The target is a pentapeptide repeat-containing protein from Ceratodon purpureus.

Target sequence: MCNFSNDMTNLKGKTLSSALMSDAKFDGADMTAVIMSKAYAVGASFKGTIFRNAVVDRVAFDKSDMRGVQFISTVLISGSTFEGANLEGASFEEALIGYVDIQKLCRNATLPEESRIDLACKP

Starting minibinder sequence: SPEEELERIRQRIERAKERNRERPPTQEDFNEAQEILEDTLDFVDRNDTEEARNFVMQLLELLAQAQKAIKAQ

The two are predicted to dock like this:
């Protein structure tokens, strides 16, 4: 019964631009090639969610649970916010992030050391 | 018209690709590709077509190429 929802677990290639996703649960979802520009995801859960080749710009992820999220390979996150988000275990391998957004992300205390190295966070 | 707008986006993408073939991309090239991508995303919001989505994917690749070249400096 749990996880029996095609729309919530496989969202490959979906367009979710400007979607209101507050408090929604996308844990373990495959969001490869998703376009979700300007979505409002405050307080949502993306534990273990995979964003690959996705457009995730100008998204509000504030206060979200993003433990183990993967922003891998060609994921644009410019203009997105992560204030109060839990980024423990998050991966940013080759994500497309502007310098200003990197510095904001680096101030999140939950950001893993490996991701700090990948993003070239300042000490 | 949507067709004319998409053709202008296509031309901007093709010019960016040609420049990247001529010399390594710079920060300015990254910024330009991002601007084109934002315009294309606005188009997709109004006209979600397979062709427009293909342009989004091409622009993500251009951004990735530019970021890689900038990091190699």
């Amino acid at each position: 019964m749990c996880n029996f929802s095609n729309d919530m677990t496989n969202l490959k290639g979906k367009t979710l631009s400007s979607a209101l996703m507050s408090d929604a649960k996308f844990d373990g979802a495959d969001m490869t090639a998703v376009i979700m520009s300007k979505a409002y995801a405050v307080g949502a859960s993306f534990k273990g969610t995979i964003f690959r080749n996705a457009v995730v710009d100008r998204v509000a992820f504030d206060k979200s649970d993003m433990r183990g999220v993967q922003f891998i390979s060609t994921v644009l996150i410019s203009g997105s916010t992560f204030e109060g988000a839990n980024l423990e275990g998050a991966s940013f391998e080759e994500a497309l992030i502007g310098y200003v957004d990197i510095q904001k992300l680096c101030r999140n205390a939950t950001l893993p050391e490996e991701s700090r190295i990948d993003l070239a966070c300042k000490p | 018209s949507p067709e004319e707008e998409l053709e202008r986006i296509r031309q901007r993408i093709e010019r960016a690709k040609e420049r990247n073939r001529e010399r390594p991309p710079t920060q300015e090239d990254f910024n330009e590709a991002q601007e084109i991508l934002e315009d294309t995303l606005d188009f997709v919001d109004r006209n979600d077509t397979e062709e427009a989505r293909n342009f989004v994917m091409q622009l993500l690749e251009l951004l990735a190429q530019a970021q890689k070249a900038i990091k190699a400096q």

All structures and binding changes described here are computed predictions, not measurements.

## Variant 1: position 34

The replacement p.Gln34Leu, in the binder's second helix, removes a glutamine that grazes target Ser78. It is predicted to be neutral. Leucine rests against target Leu76 and Ser78, but binder Val56 loses target Ile35, so gains and losses may cancel. The starting sequence remains the working design.

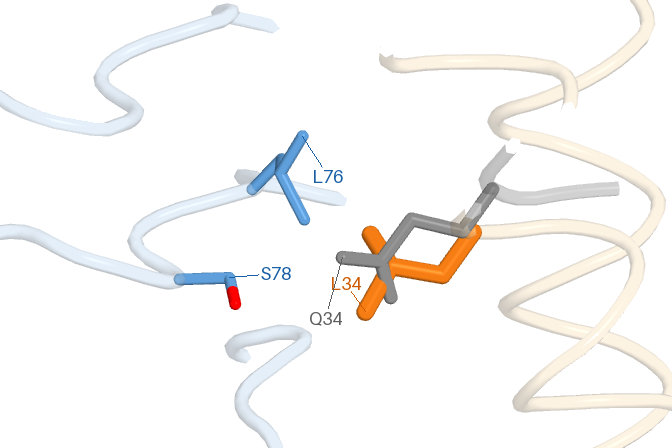
Position 34 in p.Gln34Leu, with the old side chain gray, the new one orange, and target Leu76 and Ser78 blue. Only one of the repeated predictions is pictured each time, with dashes for its possible hydrogen bonds; the text follows the consensus of the predictions, so the two can differ.

## Variant 2: positions 41, 45 and 61

This variant combines p.Leu41Asn, p.Asp45Gln and p.Glu61His. Binder Leu41 lies against target Ile35 and Val55, Asp45 hydrogen-bonds to target Ser17, and Glu61 brushes target Thr74. Predicted binding is essentially unchanged, and the set is dropped. Asn41 keeps Ile35, Gln45 moves to target Thr15, and His61 has no lasting partner. New hydrophobic contacts from binder Leu37 and Val44 may offset the losses.

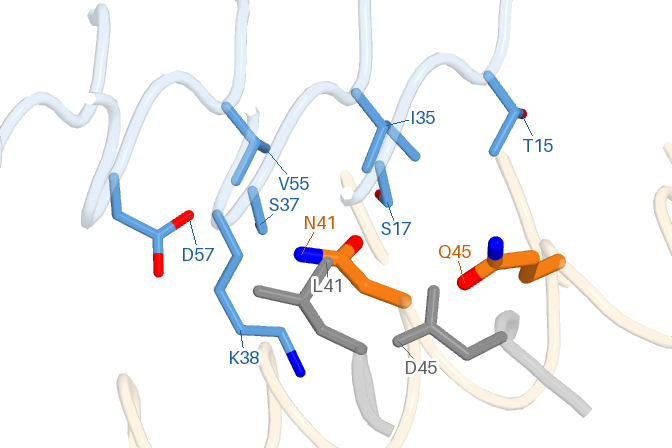
The replacements p.Leu41Asn and p.Asp45Gln near target Thr15, Ser17, Ile35 and Val55.

## Variant 3: positions 41, 53, 57 and 60

Here p.Leu41Arg accompanies p.Arg53Lys, p.Met57Gln and p.Leu60Ile in the third helix. Beforehand, Leu41 covers target Ile35 and Val55, Arg53 hydrogen-bonds to target Thr15 and the Gly13 backbone, Met57 meets target Asn53, and Leu60 meets target Val55 and Thr74.

The combination is predicted to be beneficial and becomes the working design. Arg41 keeps Val55 and forms a salt bridge with target Asp57, despite the nearby positive charge of target Arg58. Lys53 retains the Gly13 bond, Gln57 hydrogen-bonds to the backbone and side chain of Asn53, and Ile60 fits against Asn53 and target Val75. Better polar pairing may explain the gain, though no replacement can be credited alone.

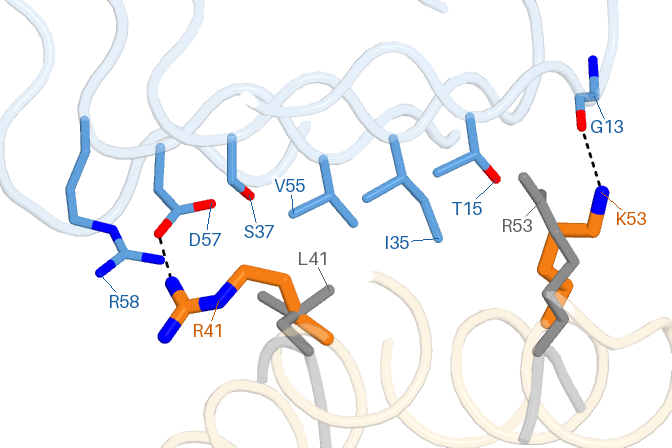
The replacements p.Leu41Arg and p.Arg53Lys near target Gly13, Thr15, Val55, Asp57 and Arg58.

## Variant 4: positions 37, 63 and 64

The replacements p.Leu37Asp, p.Leu63Gln and p.Ala64Ser alter a leucine touching target Val75, a leucine touching target Leu96, and an alanine just reaching Leu96. The calculation strongly disfavors the variant and cannot place it reliably. Putting polar groups against hydrophobic surface is a plausible cause.

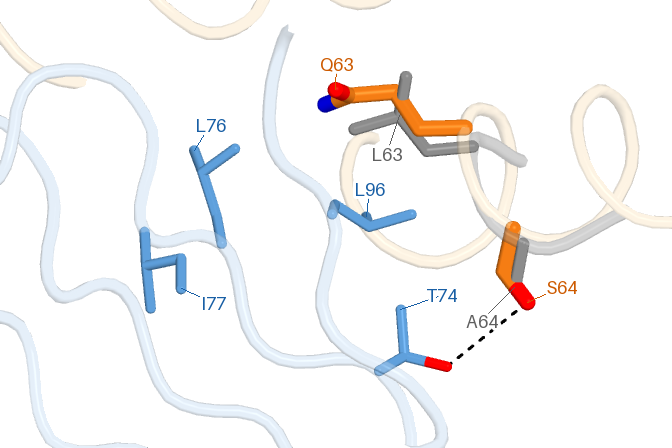
The replacements p.Leu63Gln and p.Ala64Ser near target Ile77 and Leu96.

## Variant 5: position 45

With p.Asp45Glu, a second-helix side chain that hydrogen-bonds to target Ser17 grows by one carbon. Predicted binding is stronger, and Glu45 joins the working design. It keeps the bond, lies against Ser17 and forms a salt bridge with target Lys38, while binder Gln67 gains a bond to the target Ala95 backbone. The extra reach probably helps.

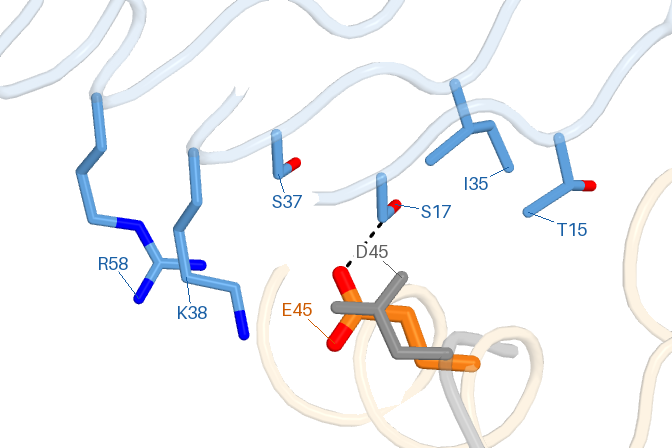
The replacement p.Asp45Glu near target Ser17 and Lys38.

## Variant 6: position 53

The replacement p.Lys53Tyr exchanges the lysine bonded to the backbone of target Gly13 for an aromatic residue. It scores far below the working design. Tyrosine bonds to the backbones of target Gly13 and Ala33 and touches target Ile35, yet binder Val44, Asp48 and Gln57 all lose interactions. The ring seems to make its contacts at its neighbors' expense.

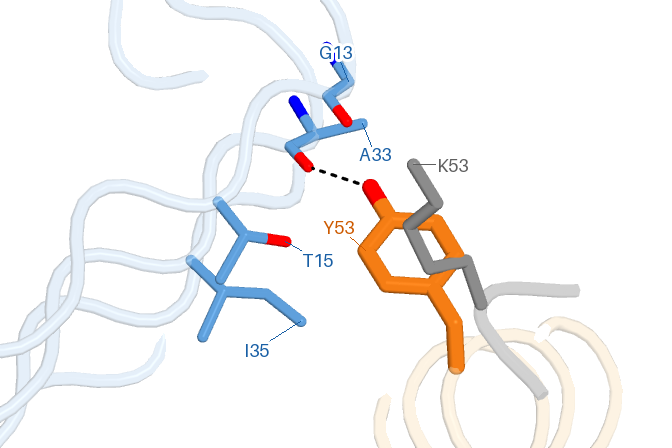
The replacement p.Lys53Tyr near target Gly13, Ala33 and Ile35.

## Variant 7: positions 34, 37, 53 and 56

This variant carries p.Gln34Glu, p.Leu37Gln, p.Lys53Ala and p.Val56Ile. The original residues contact target Ile77, Val75, Gly13 and Ile35, respectively. The set is predicted to be highly deleterious, and no dependable complex emerges. Alanine cannot supply lysine's hydrogen bond, and position 37 again turns polar, but the individual effects cannot be separated.

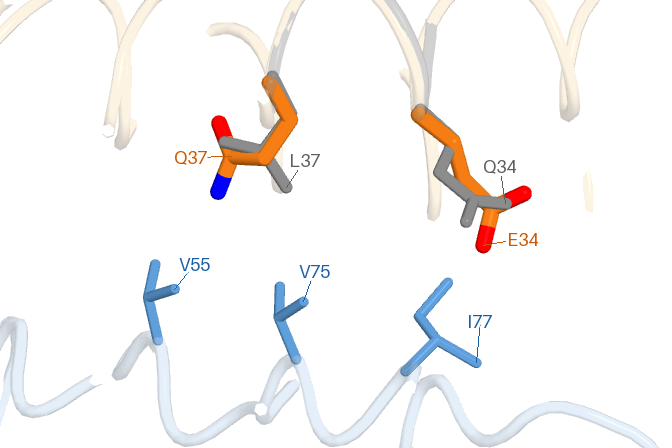
The replacements p.Gln34Glu and p.Leu37Gln, laid onto the earlier design's pose near target Val55, Val75 and Ile77.

## Variant 8: position 60

In p.Ile60His, the residue replaced sits against target Asn53 and Val75. Predicted binding is much weaker. Histidine hydrogen-bonds to target Asn53 and Thr74 but gives up Val75, and binder Leu63 loses target Leu96. The new bonds apparently do not repay the lost hydrophobic packing.

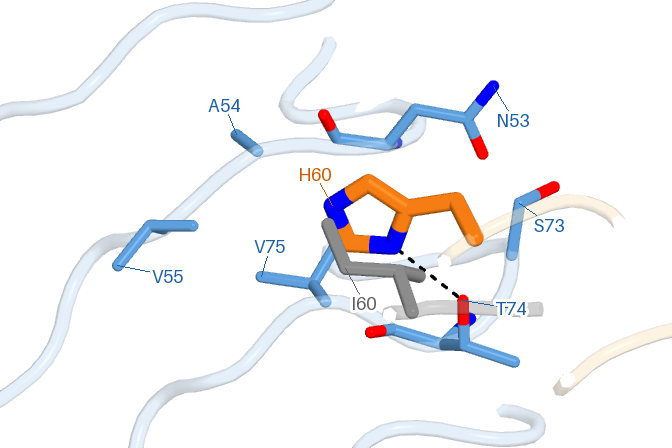
The replacement p.Ile60His near target Asn53, Thr74 and Val75.

## Variant 9: position 30

The replacement p.Phe30Gln removes a second-helix ring lying over target Ile77 and Leu96. It is predicted to be harmless, though it is not adopted. Glutamine finds no stable partner, which suggests that the ring's contacts contribute little.

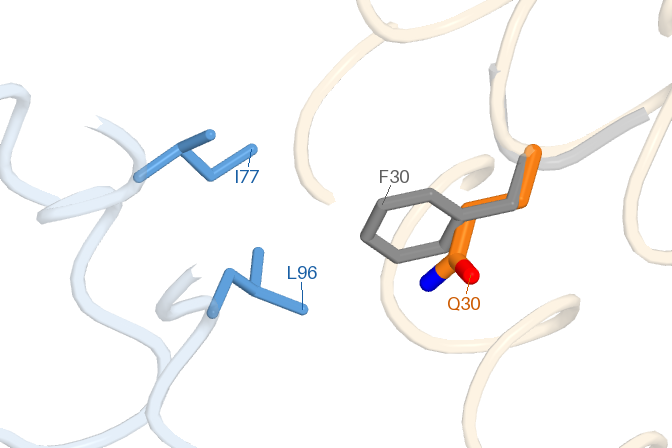
The replacement p.Phe30Gln near target Ile77 and Leu96.

## Variant 10: position 56

Binder Val56 rests on target Ile35, and p.Val56Pro puts proline there. The variant scores far below the working design, with no trustworthy binding arrangement. Proline lacks the amide hydrogen needed for helical bonding and probably distorts the third helix.

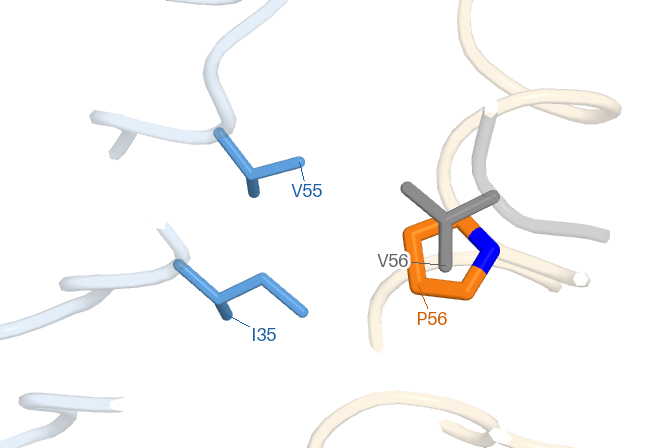
The replacement p.Val56Pro near target Ile35 and Val55.

## Variant 11: positions 41, 48, 63 and 71

Next come p.Arg41Tyr, p.Asp48Gln, p.Leu63Trp and p.Lys71Tyr. Arg41 engages target Val55 and Asp57, the loop residue Asp48 hydrogen-bonds to target Thr15, Leu63 meets target Leu96, and Lys71 skims target Asp118. The variant is predicted to be very harmful, and its placement is uncertain. Tyrosine cannot preserve the Asp57 salt bridge, and the added rings may crowd the interface.

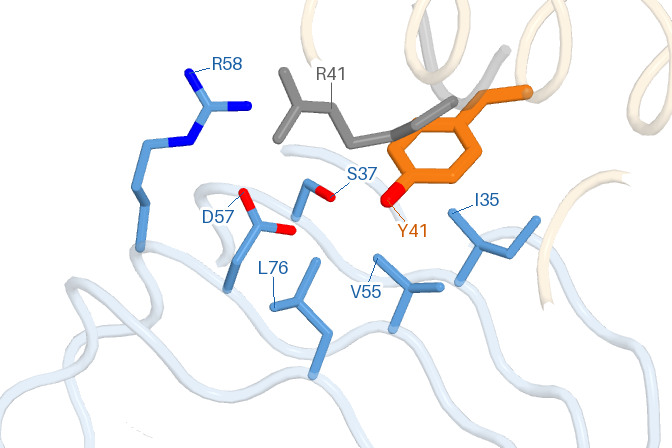
The replacement p.Arg41Tyr near target Val55, Asp57 and Arg58.

## Variant 12: position 64

The replacement p.Ala64Lys lengthens a third-helix residue that has only marginal contact with target Leu96. The calculation favors it, and it enters the working design. Lysine lies along target Ser73, hydrogen-bonds to it and forms a salt bridge with target Glu94. It likely helps by reaching polar partners unavailable to alanine, without displacing other contacts.

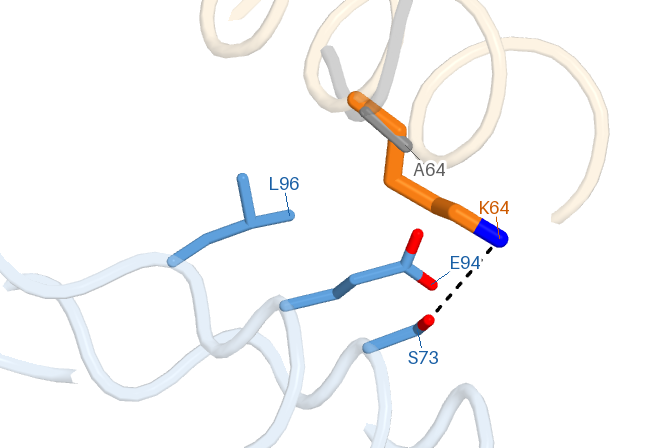
The replacement p.Ala64Lys near target Ser73, Glu94 and Leu96.

## Variant 13: positions 53, 60 and 61

This variant joins p.Lys53Met, p.Ile60Tyr and p.Glu61Gln. Lys53 bonds to target Gly13, Ile60 contacts target Asn53 and Val75, and Glu61 just reaches Asn53. Predicted binding is far weaker. Met53 and Gln61 make no persistent contact. Tyr60 touches target Val55 and Val75, while binder Arg41 and Leu37 lose those respective partners. Crowding by the ring and the missing Gly13 bond could both contribute.

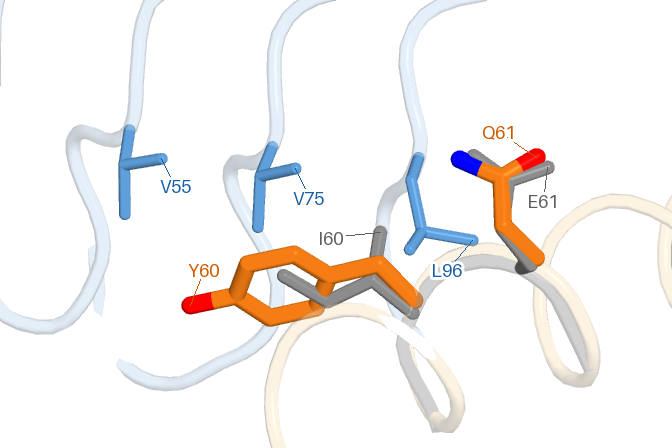
The replacements p.Ile60Tyr and p.Glu61Gln near target Val55, Val75 and Leu96, with the old binder laid onto the new pose.

## Variant 14: positions 4, 20 and 34

Here p.Glu4Ala and p.Asn20Ala change first-helix residues with no regular target contact, while p.Gln34Leu changes one now touching target Ile77. The variant scores above the working design and replaces it. The alanines make no contact, Leu34 keeps Ile77, and binder Arg41 and Glu45 lose target Ser37 and Lys38, respectively. These contacts do not explain the gain. Alanine may stabilize the helix and leucine may suit Ile77, although Leu34 alone is predicted to be neutral in variant 1.

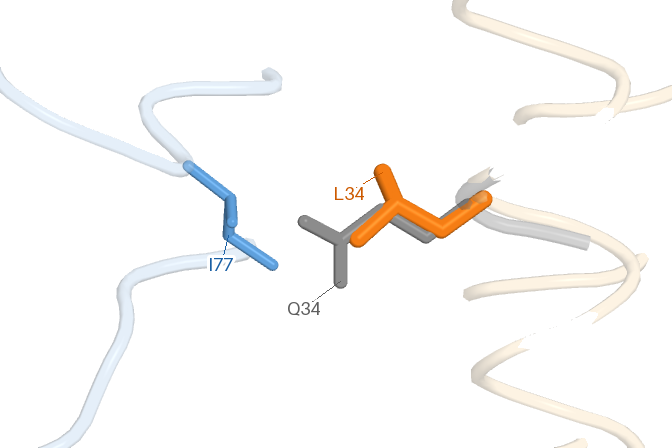
The replacement p.Gln34Leu beside target Ile77.

## Variant 15: position 63

The replacement p.Leu63Phe enlarges a binder side chain in contact with target Leu96. It is predicted to be strongly deleterious. Phenylalanine still touches Leu96, and binder Glu45 regains its salt bridge with target Lys38, so the contacts leave the decline unexplained. The ring may simply fit less well.

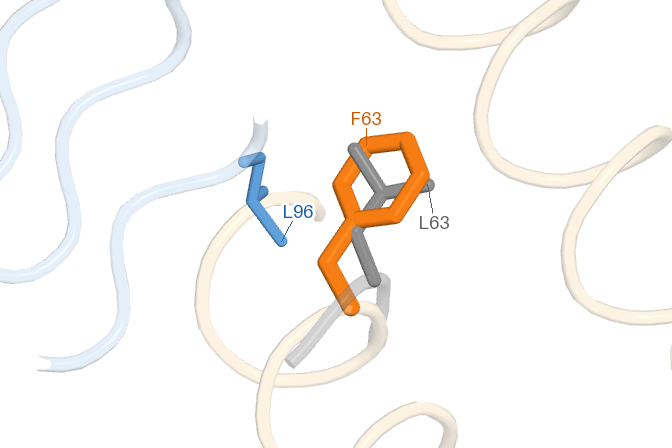
The replacement p.Leu63Phe beside target Leu96.

## Variant 16: positions 45, 60 and 71

The replacements p.Glu45Asp and p.Ile60Val shorten residues contacting target Ser17 and target Asn53 and Val75, respectively, while p.Lys71Arg alters one at the fringe of target Asp118. The calculation disfavors the set. Asp45 keeps the Ser17 bond but loses the packing, and Val60 and Arg71 keep their partners. Elsewhere, binder Gln57 gains target Ala33, but Arg41 loses target Val55 and Lys64 its bond to target Ser73. Shorter side chains may loosen the fit, consistent with variant 5.

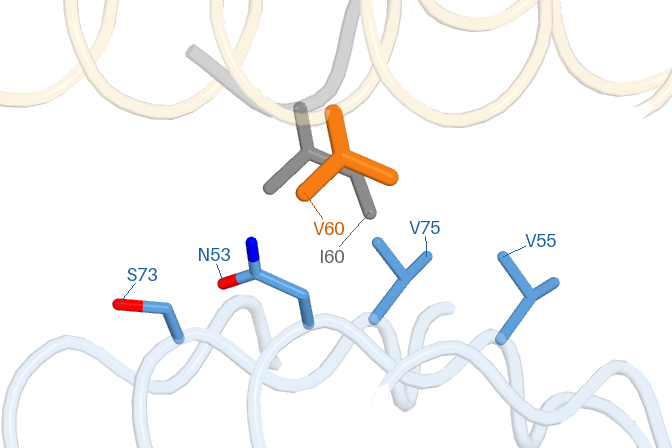
The replacement p.Ile60Val near target Asn53, Val55 and Val75.

## What the predictions favor

The best design is variant 14, which accumulates the replacements of variants 3, 5 and 12 along with its own. It scores far above the starting design, and its interface is modelled with confidence.

Final sequence: SPEAELERIRQRIERAKERARERPPTQEDFNEALEILEDTRDFVERNDTEEAKNFVQQLIELLKQAQKAIKAQ

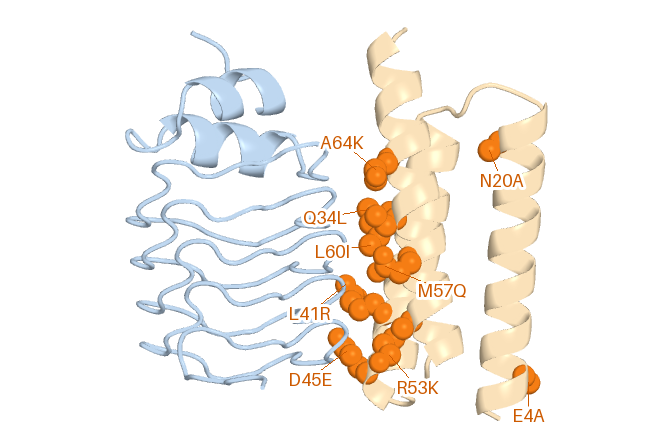
The final complex, with the target pale blue, the binder pale orange, and side chains that differ from the start as orange spheres.

The predictions favor aliphatic side chains on the binder's second and third helices against the target's hydrophobic loop residues: Leu37 and Ile60 on target Val75, Val44 and Val56 on target Ile35, and Leu63 on target Leu96. Binder Leu34 meets target Ile77, while Phe30 appears dispensable.

Around these, the calculation prefers polar side chains that reach a partner. The clearest cases are binder Glu45 at target Ser17 and binder Lys64 at target Ser73 and Glu94. Binder Arg41 pairs with target Asp57 and Gln57 with target Asn53, both introduced as part of a group. Binder Lys53, Asp48 and Gln67 hydrogen-bond to target Gly13, Thr15 and Ala95, respectively.

The predictions argue against rings at binder positions 53, 60 and 63, against proline at 56 and, on evidence from combined replacements only, against polar residues at 37. An added contact is not reliably favored, especially when neighboring residues lose theirs.